Fitting a nanobody to the helices of a MerR-family regulator

The site on this MerR-family DNA-binding regulator from Bacillaceae poses a mixed chemical problem. Its helices present greasy methionine, leucine and phenylalanine side chains alongside glutamines and charged groups, with a loop nearby. A binder must cover the oily parts without leaving buried polar atoms unpaired.

Target sequence: MRIGEFIQVVHSTKDTVRHYEELGLIVPKRDSSYRSYQQKDVQDFQAIKEMQSLGLTLKEVQTFFEMKRTNGCGSDQLLQGVKLKLEKKRLEIQEQEKELKNKRLQVEGLISSLDRL

Starting nanobody: QVQLQESGGGLVQAGGSLRLSCAASGSFIFINDMGWYRQAPGKEREFVAAITSGGGTNYADSVKGRFTISRDNAKNTVYLQMNSLKPEDTAVYYCAVRLWFADKPSYWGQGTQVTVSS

The two are predicted to dock like this:
């Protein structure tokens, strides 16, 4: 499929798709003068969006795509590598939760101080 | 975590039709495709059909032209329309999910019995 159809199928924009191509995340086939997007590209696009929704940076997404390319789909090396990266992301999210809790407690304390005036 | 629930199995006469449903619940991250496998008594589980998130379909040769897989993304549900059923189609049918980084299904449903009488 061409870019016009692809952006409709993946519910995105031309600029976003071109950005992922520049990063090497989406690599459509060349059909003479056209980029030809395949079903694999739809699945890869969805995977990028899902990784970003978990808070992975595009660099972290690129790492997952490189690991898949290098280690092969279903390999123990790929699965262990993905697990380690997600474990690290979990710890980062836990630290953010802790920081937000501390900020909430500080705001609550300030409110209480105002009630004493 | 994806949880899969099949429905729509039953008893049908040869030449008849059934429609299986698989409702997926839980986290829907890294899903490459959803599909159906079947297992007859004393046989190994075999591939039947799969559909990707982009609507691409793939079928086992034994069911091509008779079975149609489809999905409703809004309901996170995959369907298998089974037409022109034969006694050889008798099996437990399992819904399966394959993850983006996997070469085999990662999640399985409980299965639903399909029995085709001659």
């Amino acid at each position: 499929m061409r870019i016009g159809e692809f952006i409709q199928v993946v519910h995105s924009t031309k600029d976003t798709v071109r950005h992922y191509e520049e990063l090497g995340l989406i690599v459509p086939k060349r059909d003479s003068s056209y980029r030809s997007y395949q079903q694999k590209d739809v699945q890869d696009f969805q995977a990028i969006k899902e990784m970003q929704s978990l808070g992975l940076t595009l660099k972290e997404v690129q790492t997952f795509f490189e690991m898949k390319r290098t280690n092969g789909c279903g390999s123990d090396q790929l699965l262990q590598g993905v697990k380690l990266k997600l474990e690290k992301k979990r710890l980062e999210i836990q630290e953010q939760e802790k920081e937000l809790k501390n900020k909430r407690l500080q705001v609550e304390g300030l409110i209480s101080s105002l009630d004493r005036l | 975590q994806v949880q899969l629930q099949e429905s729509g199995g039953g008893l049908v006469q040869a030449g008849g039709s059934l429609r299986l449903s698989c409702a997926a619940s839980g986290s829907f991250i890294f899903i490459n495709d959803m599909g159906w496998y079947r297992q007859a008594p004393g046989k190994e589980r075999e591939f039947v059909a799969a559909i990707t998130s982009g609507g691409g379909t793939n079928y086992a040769d034994s069911v091509k032209g008779r079975f149609t897989i489809s999905r409703d993304n809004a309901k996170n549900t995959v369907y298998l329309q089974m037409n022109s059923l034969k006694p050889e189609d008798t099996a437990v049918y399992y819904c399966a999910v394959r993850l983006w980084f996997a070469d085999k299904p990662s999640y399985w449903g409980q299965g639903t019995q399909v029995t085709v009488s001659s």

Residues are numbered sequentially along each chain, with no antibody scheme. Each variant is built on the best design so far, the incumbent, and compared with it. Replacements are always in the binder, and the residues they contact belong to the target. All structures and binding effects are computed and would need experimental confirmation.

1. Which way does affinity move with Ile29→Gln + Phe101→Ile? In CDR1, Ile29 rests on target Leu54; in CDR3, Phe101 contacts Leu78, Leu79 and Val82 and hydrogen-bonds to Gly74, backbone to backbone. Result: predicted affinity stays about level. Gln29 only grazes the target, while Ile101 keeps Leu79 and the backbone bond, suggesting the aromatic ring is dispensable.

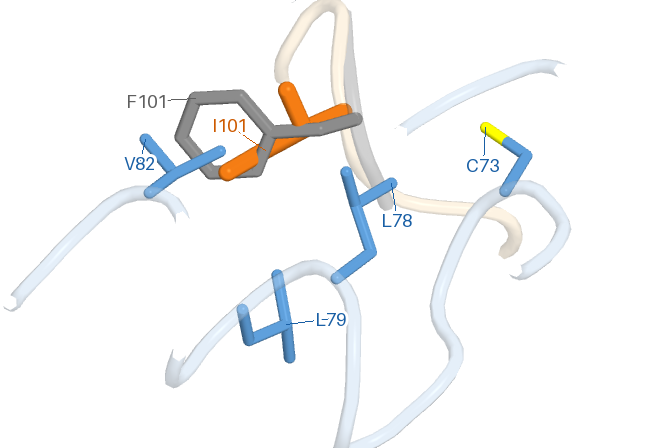
Phe101→Ile beside target Leu78, Leu79 and Val82, with the old side chain gray, the new one orange and target residues blue. Each close-up shows one of several predicted models, with close polar atoms joined by dashes; the text follows the consensus of the predictions, so the two can differ.

2. Does Phe30→Trp + Ile31→Val do anything to binding? Phe30 lies against target Met51 and Leu54, its backbone bonded to Glu50, which Ile31 brushes. Result: not really, the prediction is neutral. Trp30 keeps the bond and trades Leu54 for Phe64, Val82 and Leu86, while Val31 stays peripheral. Wider reach brings no evident benefit.

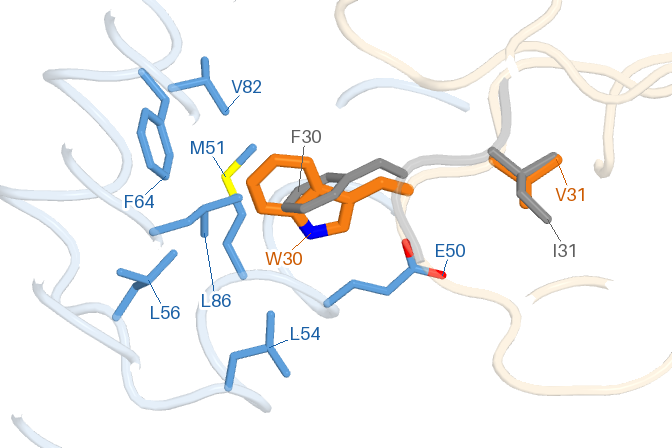
Phe30→Trp + Ile31→Val near target Glu50, Met51, Phe64 and Val82.

3. Does Trp100→His + Ala102→His make a better binder? Trp100 contacts target Ala47, Met51, Phe65 and Lys68, hydrogen-bonding to Asp44 and, through its backbone, Lys68. Ala102 skims Cys73 and Gly74. Result: no, a far poorer one is predicted, with no reliable docking arrangement. The smaller, more polar histidine probably cannot fill tryptophan's place, though His102 may contribute.

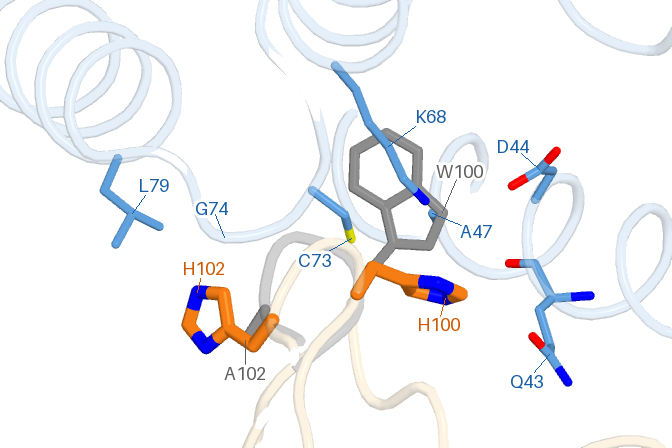
Trp100→His + Ala102→His laid onto the earlier pose, near target Asp44, Lys68 and Cys73.

4. How does binding fare with Phe30→Val + Asp103→Lys? Phe30 covers target Met51 and Leu54, while Asp103 sits at the edge of Cys73 and Gly74. Result: predicted binding is severely impaired, and the binder cannot be placed with confidence. Valine may be too short to cover the methionine, but the charge reversal at 103 could also be responsible.

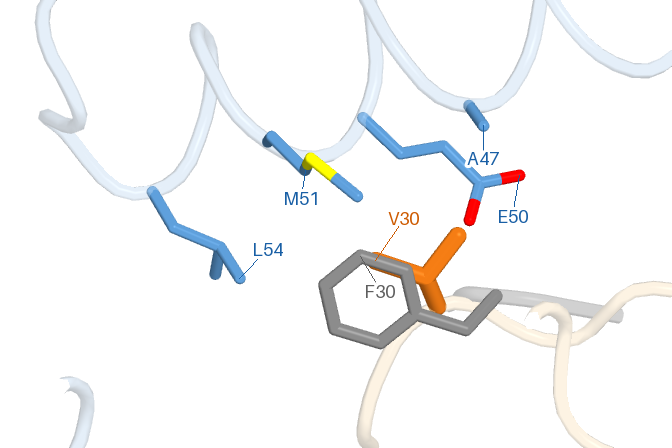
Phe30→Val near target Glu50, Met51 and Leu54.

5. Would binding suffer with Ile29→His + Phe101→Leu? Ile29 leans on target Leu54, and Phe101 on Leu78, Leu79 and Val82. Result: no, it is expected to hold steady. His29 merely brushes Glu50, while Leu101 retains Leu78, Val82 and the Gly74 backbone bond. Again, a sizeable aliphatic group seems sufficient for this greasy patch.

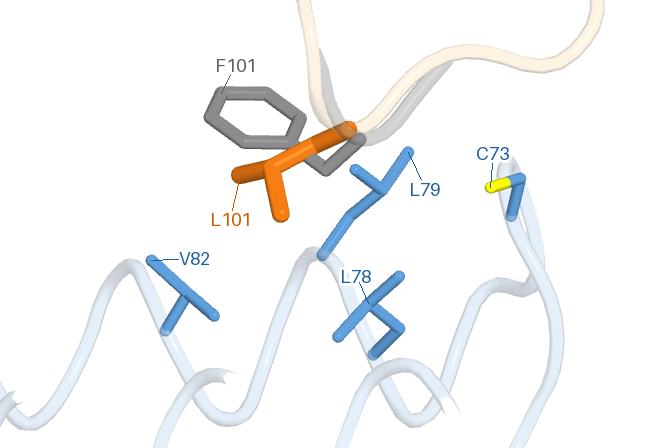
Phe101→Leu beside target Leu78, Leu79 and Val82.

6. Where does affinity go with Phe30→Asn + Phe101→Val? These rings cover the target's Met51 and Leu79 patches, respectively. Result: steeply downward in the prediction, with no dependable pose. Shrinking both groups, and making one polar, plausibly removes too much hydrophobic contact at once.

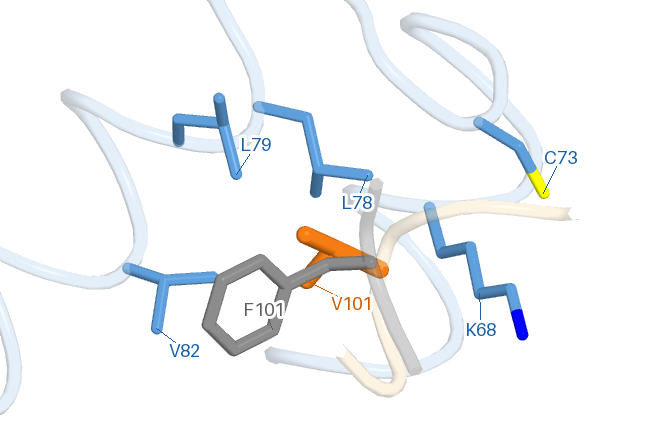
Phe101→Val near target Leu78, Leu79 and Val82.

7. Does Phe30→Leu + Asp33→Ser affect binding? Phe30 meets target Met51 and Leu54; Asp33, also in CDR1, has no lasting contact. Result: yes, it strengthens predicted binding, and this variant becomes the incumbent. Leu30 settles against Ala47 and Met51, keeping the Glu50 bond, and binder Asp103 now contacts Gly74. Leucine may fit the helix better, although Ser33, still out of contact, could help by removing negative charge near an acidic surface.

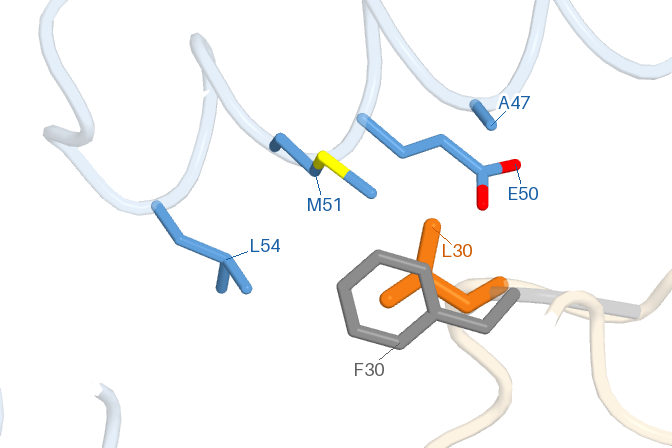
Phe30→Leu near target Ala47, Glu50 and Met51.

8. Is Leu30→Trp + Ser53→Asn better than the incumbent? Leu30 contacts target Ala47 and Met51, and Ser53 in CDR2 hydrogen-bonds to Gln46. Result: no, it is modelled as much poorer. Trp30 again reaches Phe64, Val82 and Leu86 but gives up Ala47, while Asn53 touches Gln46 without bonding. Tryptophan was tolerated in variant 2, so the contacts leave the size of this drop unexplained.

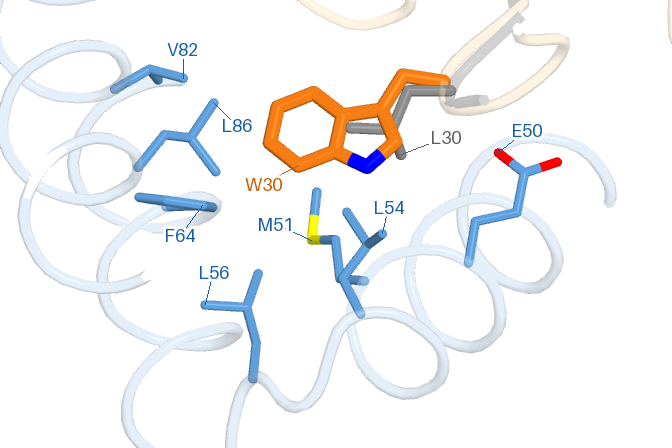
Leu30→Trp near target Met51, Phe64, Val82 and Leu86.

9. What becomes of binding with Ile29→Leu + Trp100→Leu? Ile29 now contacts target Glu50 and Leu54, while Trp100 spans Asp44 to Lys68. Result: computed binding is badly impaired, and no convincing pose emerges. Position 29 has accepted larger chemical changes, so suspicion falls on Leu100, which lacks both the broad ring and its hydrogen-bond donor.

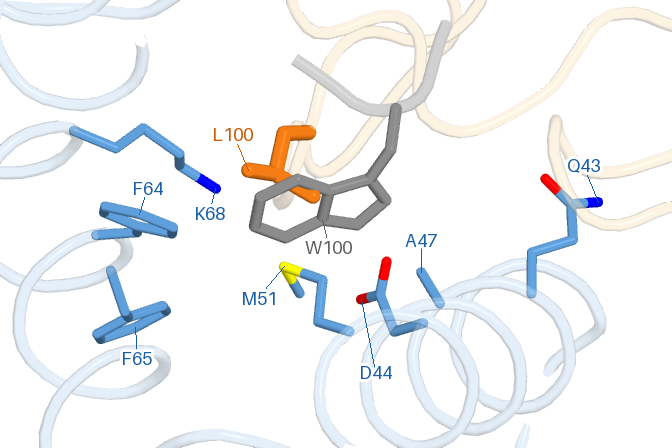
Trp100→Leu near target Asp44, Met51, Phe65 and Lys68.

10. Would Leu30→Met + Trp100→Phe hurt binding? Both original residues contact target Ala47 and Met51, and Trp100 also bonds to Asp44 and Lys68. Result: yes, predicted binding suffers greatly. Met30 preserves leucine's contacts and Phe100 much of tryptophan's packing, but both hydrogen bonds at 100 disappear. The ring NH, which phenylalanine lacks, probably matters.

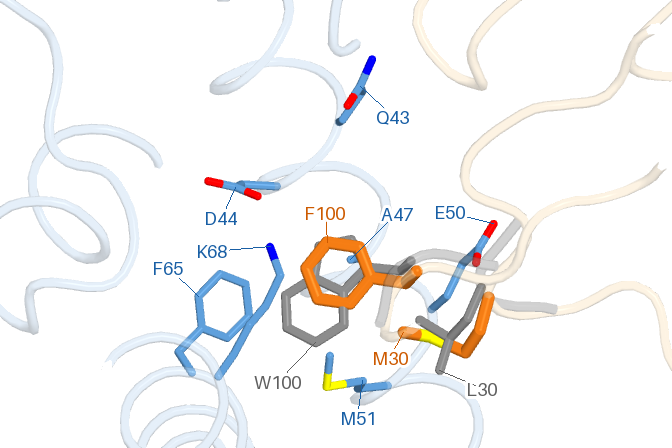
Leu30→Met + Trp100→Phe near target Asp44, Ala47, Met51 and Phe65.

11. Which way does Ser53→Gln + Trp100→Ile shift affinity? Ser53 bonds to target Gln46, and Trp100 to Asp44 amid its hydrophobic contacts. Result: sharply downward by prediction, leaving the binder's placement uncertain. Isoleucine offers neither a flat face nor a side-chain donor, the likeliest explanation, though Gln53 is not tested alone.

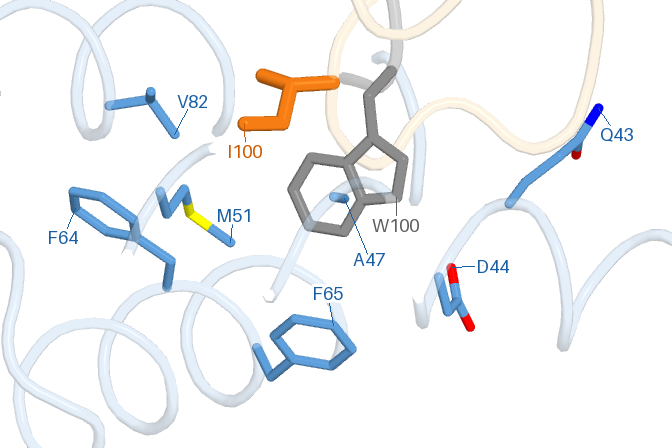
Trp100→Ile near target Asp44, Met51 and Phe65.

12. Does Asn32→Leu + Ala102→Ile make any difference? In the incumbent, Asn32 only grazes target Gln43, and Ala102 the Cys73–Gly74 loop. Result: yes, it greatly weakens modelled binding. Leu32 packs against Gln43, but Ile102 makes only glancing contacts and binder Asp103 loses its hold on Gly74. Added bulk may disturb how CDR3 meets the loop.

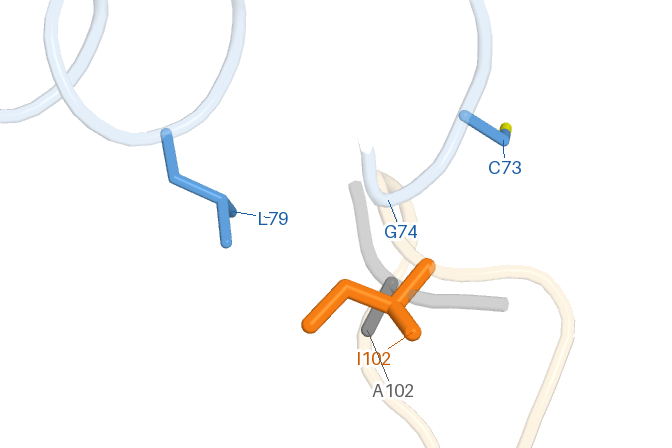
Ala102→Ile near target Cys73, Gly74 and Leu79.

13. Does Leu30→Ile + Gly56→Ser give a better binder? Leu30 covers target Ala47 and Met51 and bonds through its backbone to Glu50; the backbone of Gly56 in CDR2 bonds to Gln39. Result: no, a much poorer one is expected. Both bonds vanish, as does packing by binder Ile29 and Thr52. Ile30 keeps Ala47 and Met51, but branching beside the backbone may shift CDR1; Ser56 could share the blame.

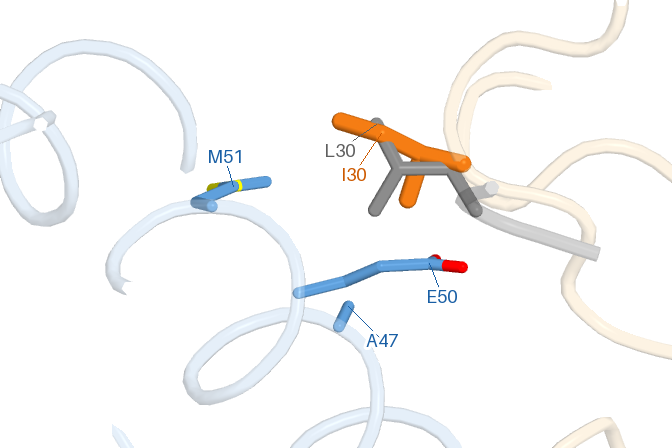
Leu30→Ile beside target Ala47, Glu50 and Met51.

14. How does binding respond to Ser53→Arg + Gly56→Asp? These residues hydrogen-bond to target Gln46 and Gln39, respectively. Result: predicted binding is essentially unchanged. Both bonds give way to packing, and Arg53 forms a salt bridge with Glu50. Gains and losses may cancel, or these bonds may be worth little.

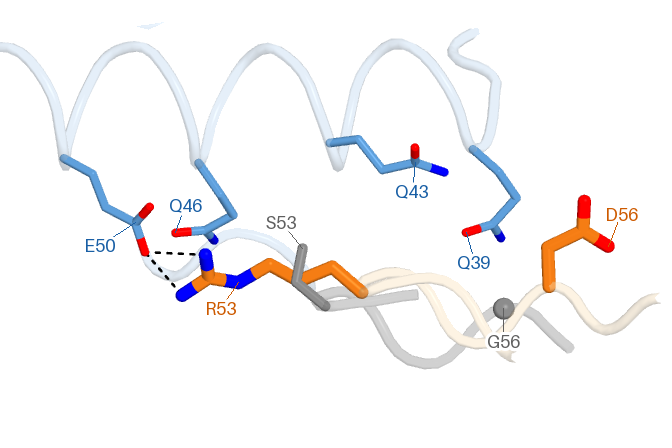
Ser53→Arg + Gly56→Asp near target Gln39, Gln46 and Glu50.

15. Would binding suffer with Phe28→Ile + Ser53→Val? Phe28 in CDR1 has no persistent contact, while Ser53 bonds to target Gln46. Result: no, predicted binding improves, making this the incumbent. Val53 lies against Gln43 and Gln46, whose methylene groups may suit a compact nonpolar neighbour. Ile28 stays off the target but could act through loop shape.

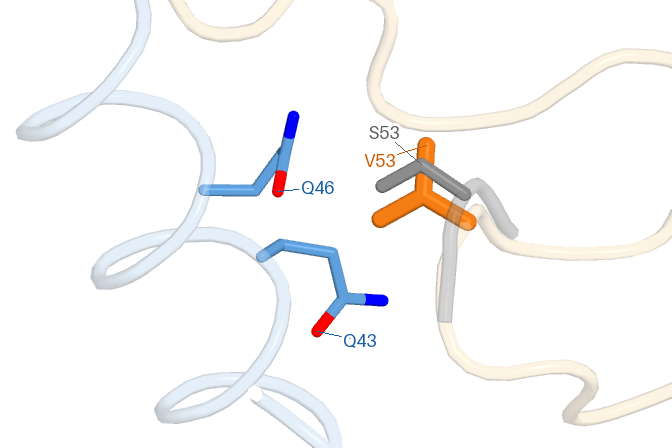
Ser53→Val beside target Gln43 and Gln46.

16. Where does Gly56→Phe + Asp103→Tyr take affinity? Gly56 now only skims target Gln39, and Asp103 rests on Gly74. Result: far downward in the model. Phe56 packs against Gln39, while Tyr103 makes only slight contact with the loop. Large rings may be awkward at these margins, and losing glycine's flexibility could strain CDR2.

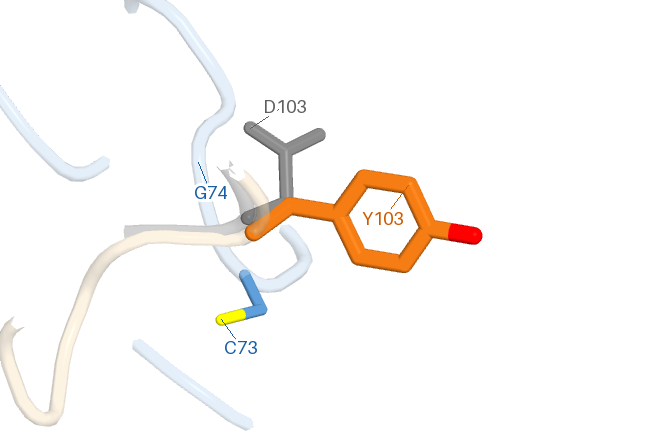
Asp103→Tyr near target Cys73 and Gly74.

17. Does Leu30→Asp + Val53→Met alter binding? Leu30 covers target Ala47 and Met51, and Val53 meets Gln43 and Gln46. Result: yes, predicted binding weakens drastically. The binder adopts a different pose, with Asp30 grazing Leu79 and Met53 grazing Glu50. A carboxylate is probably unwelcome on a greasy patch beside a glutamate.

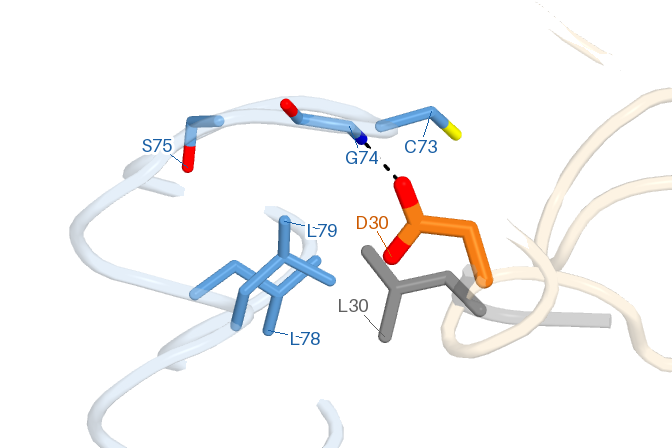
Leu30→Asp with the old binder laid onto the new pose, near target Cys73, Leu78 and Leu79.

The best design is variant 15, carrying Phe28→Ile + Phe30→Leu + Asp33→Ser + Ser53→Val. Its predicted binding is far better than the starting nanobody's, with moderate confidence in the interface.

Final sequence: QVQLQESGGGLVQAGGSLRLSCAASGSIILINSMGWYRQAPGKEREFVAAITVGGGTNYADSVKGRFTISRDNAKNTVYLQMNSLKPEDTAVYYCAVRLWFADKPSYWGQGTQVTVSS

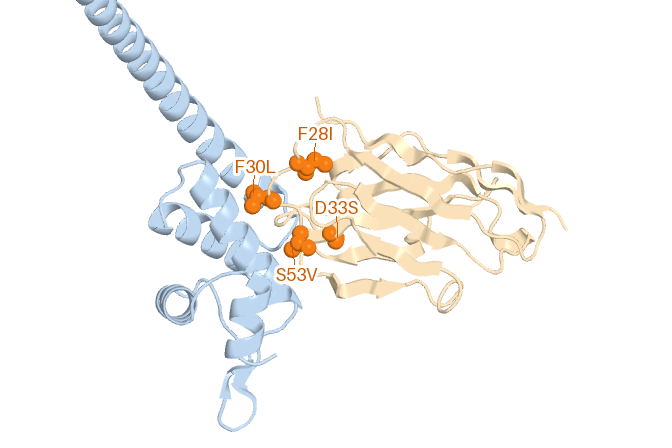
The final complex, with the target pale blue, the binder pale orange and side chains that differ from the start as orange spheres.

What does this target want? The predictions favor keeping binder Trp100, which combines broad packing on target Ala47, Met51, Phe64, Phe65 and Lys68 with a hydrogen bond to Asp44. Every variant replacing it fares much worse. They favor leucine at binder position 30, covering Met51 with its backbone bonded to Glu50, and a sizeable hydrophobe at 101, backbone-bonded to Gly74. In CDR2, they favor compact Val53 against the target's glutamines, with Thr52 retaining its bond to Gln39. Position 29 appears forgiving.

The predictions discourage polar or beta-branched residues at 30 and bulky additions at 102 and 103. Because replacements always come in pairs, these preferences remain inferences, and the off-interface Ile28 and Ser33 may deserve some of the credit.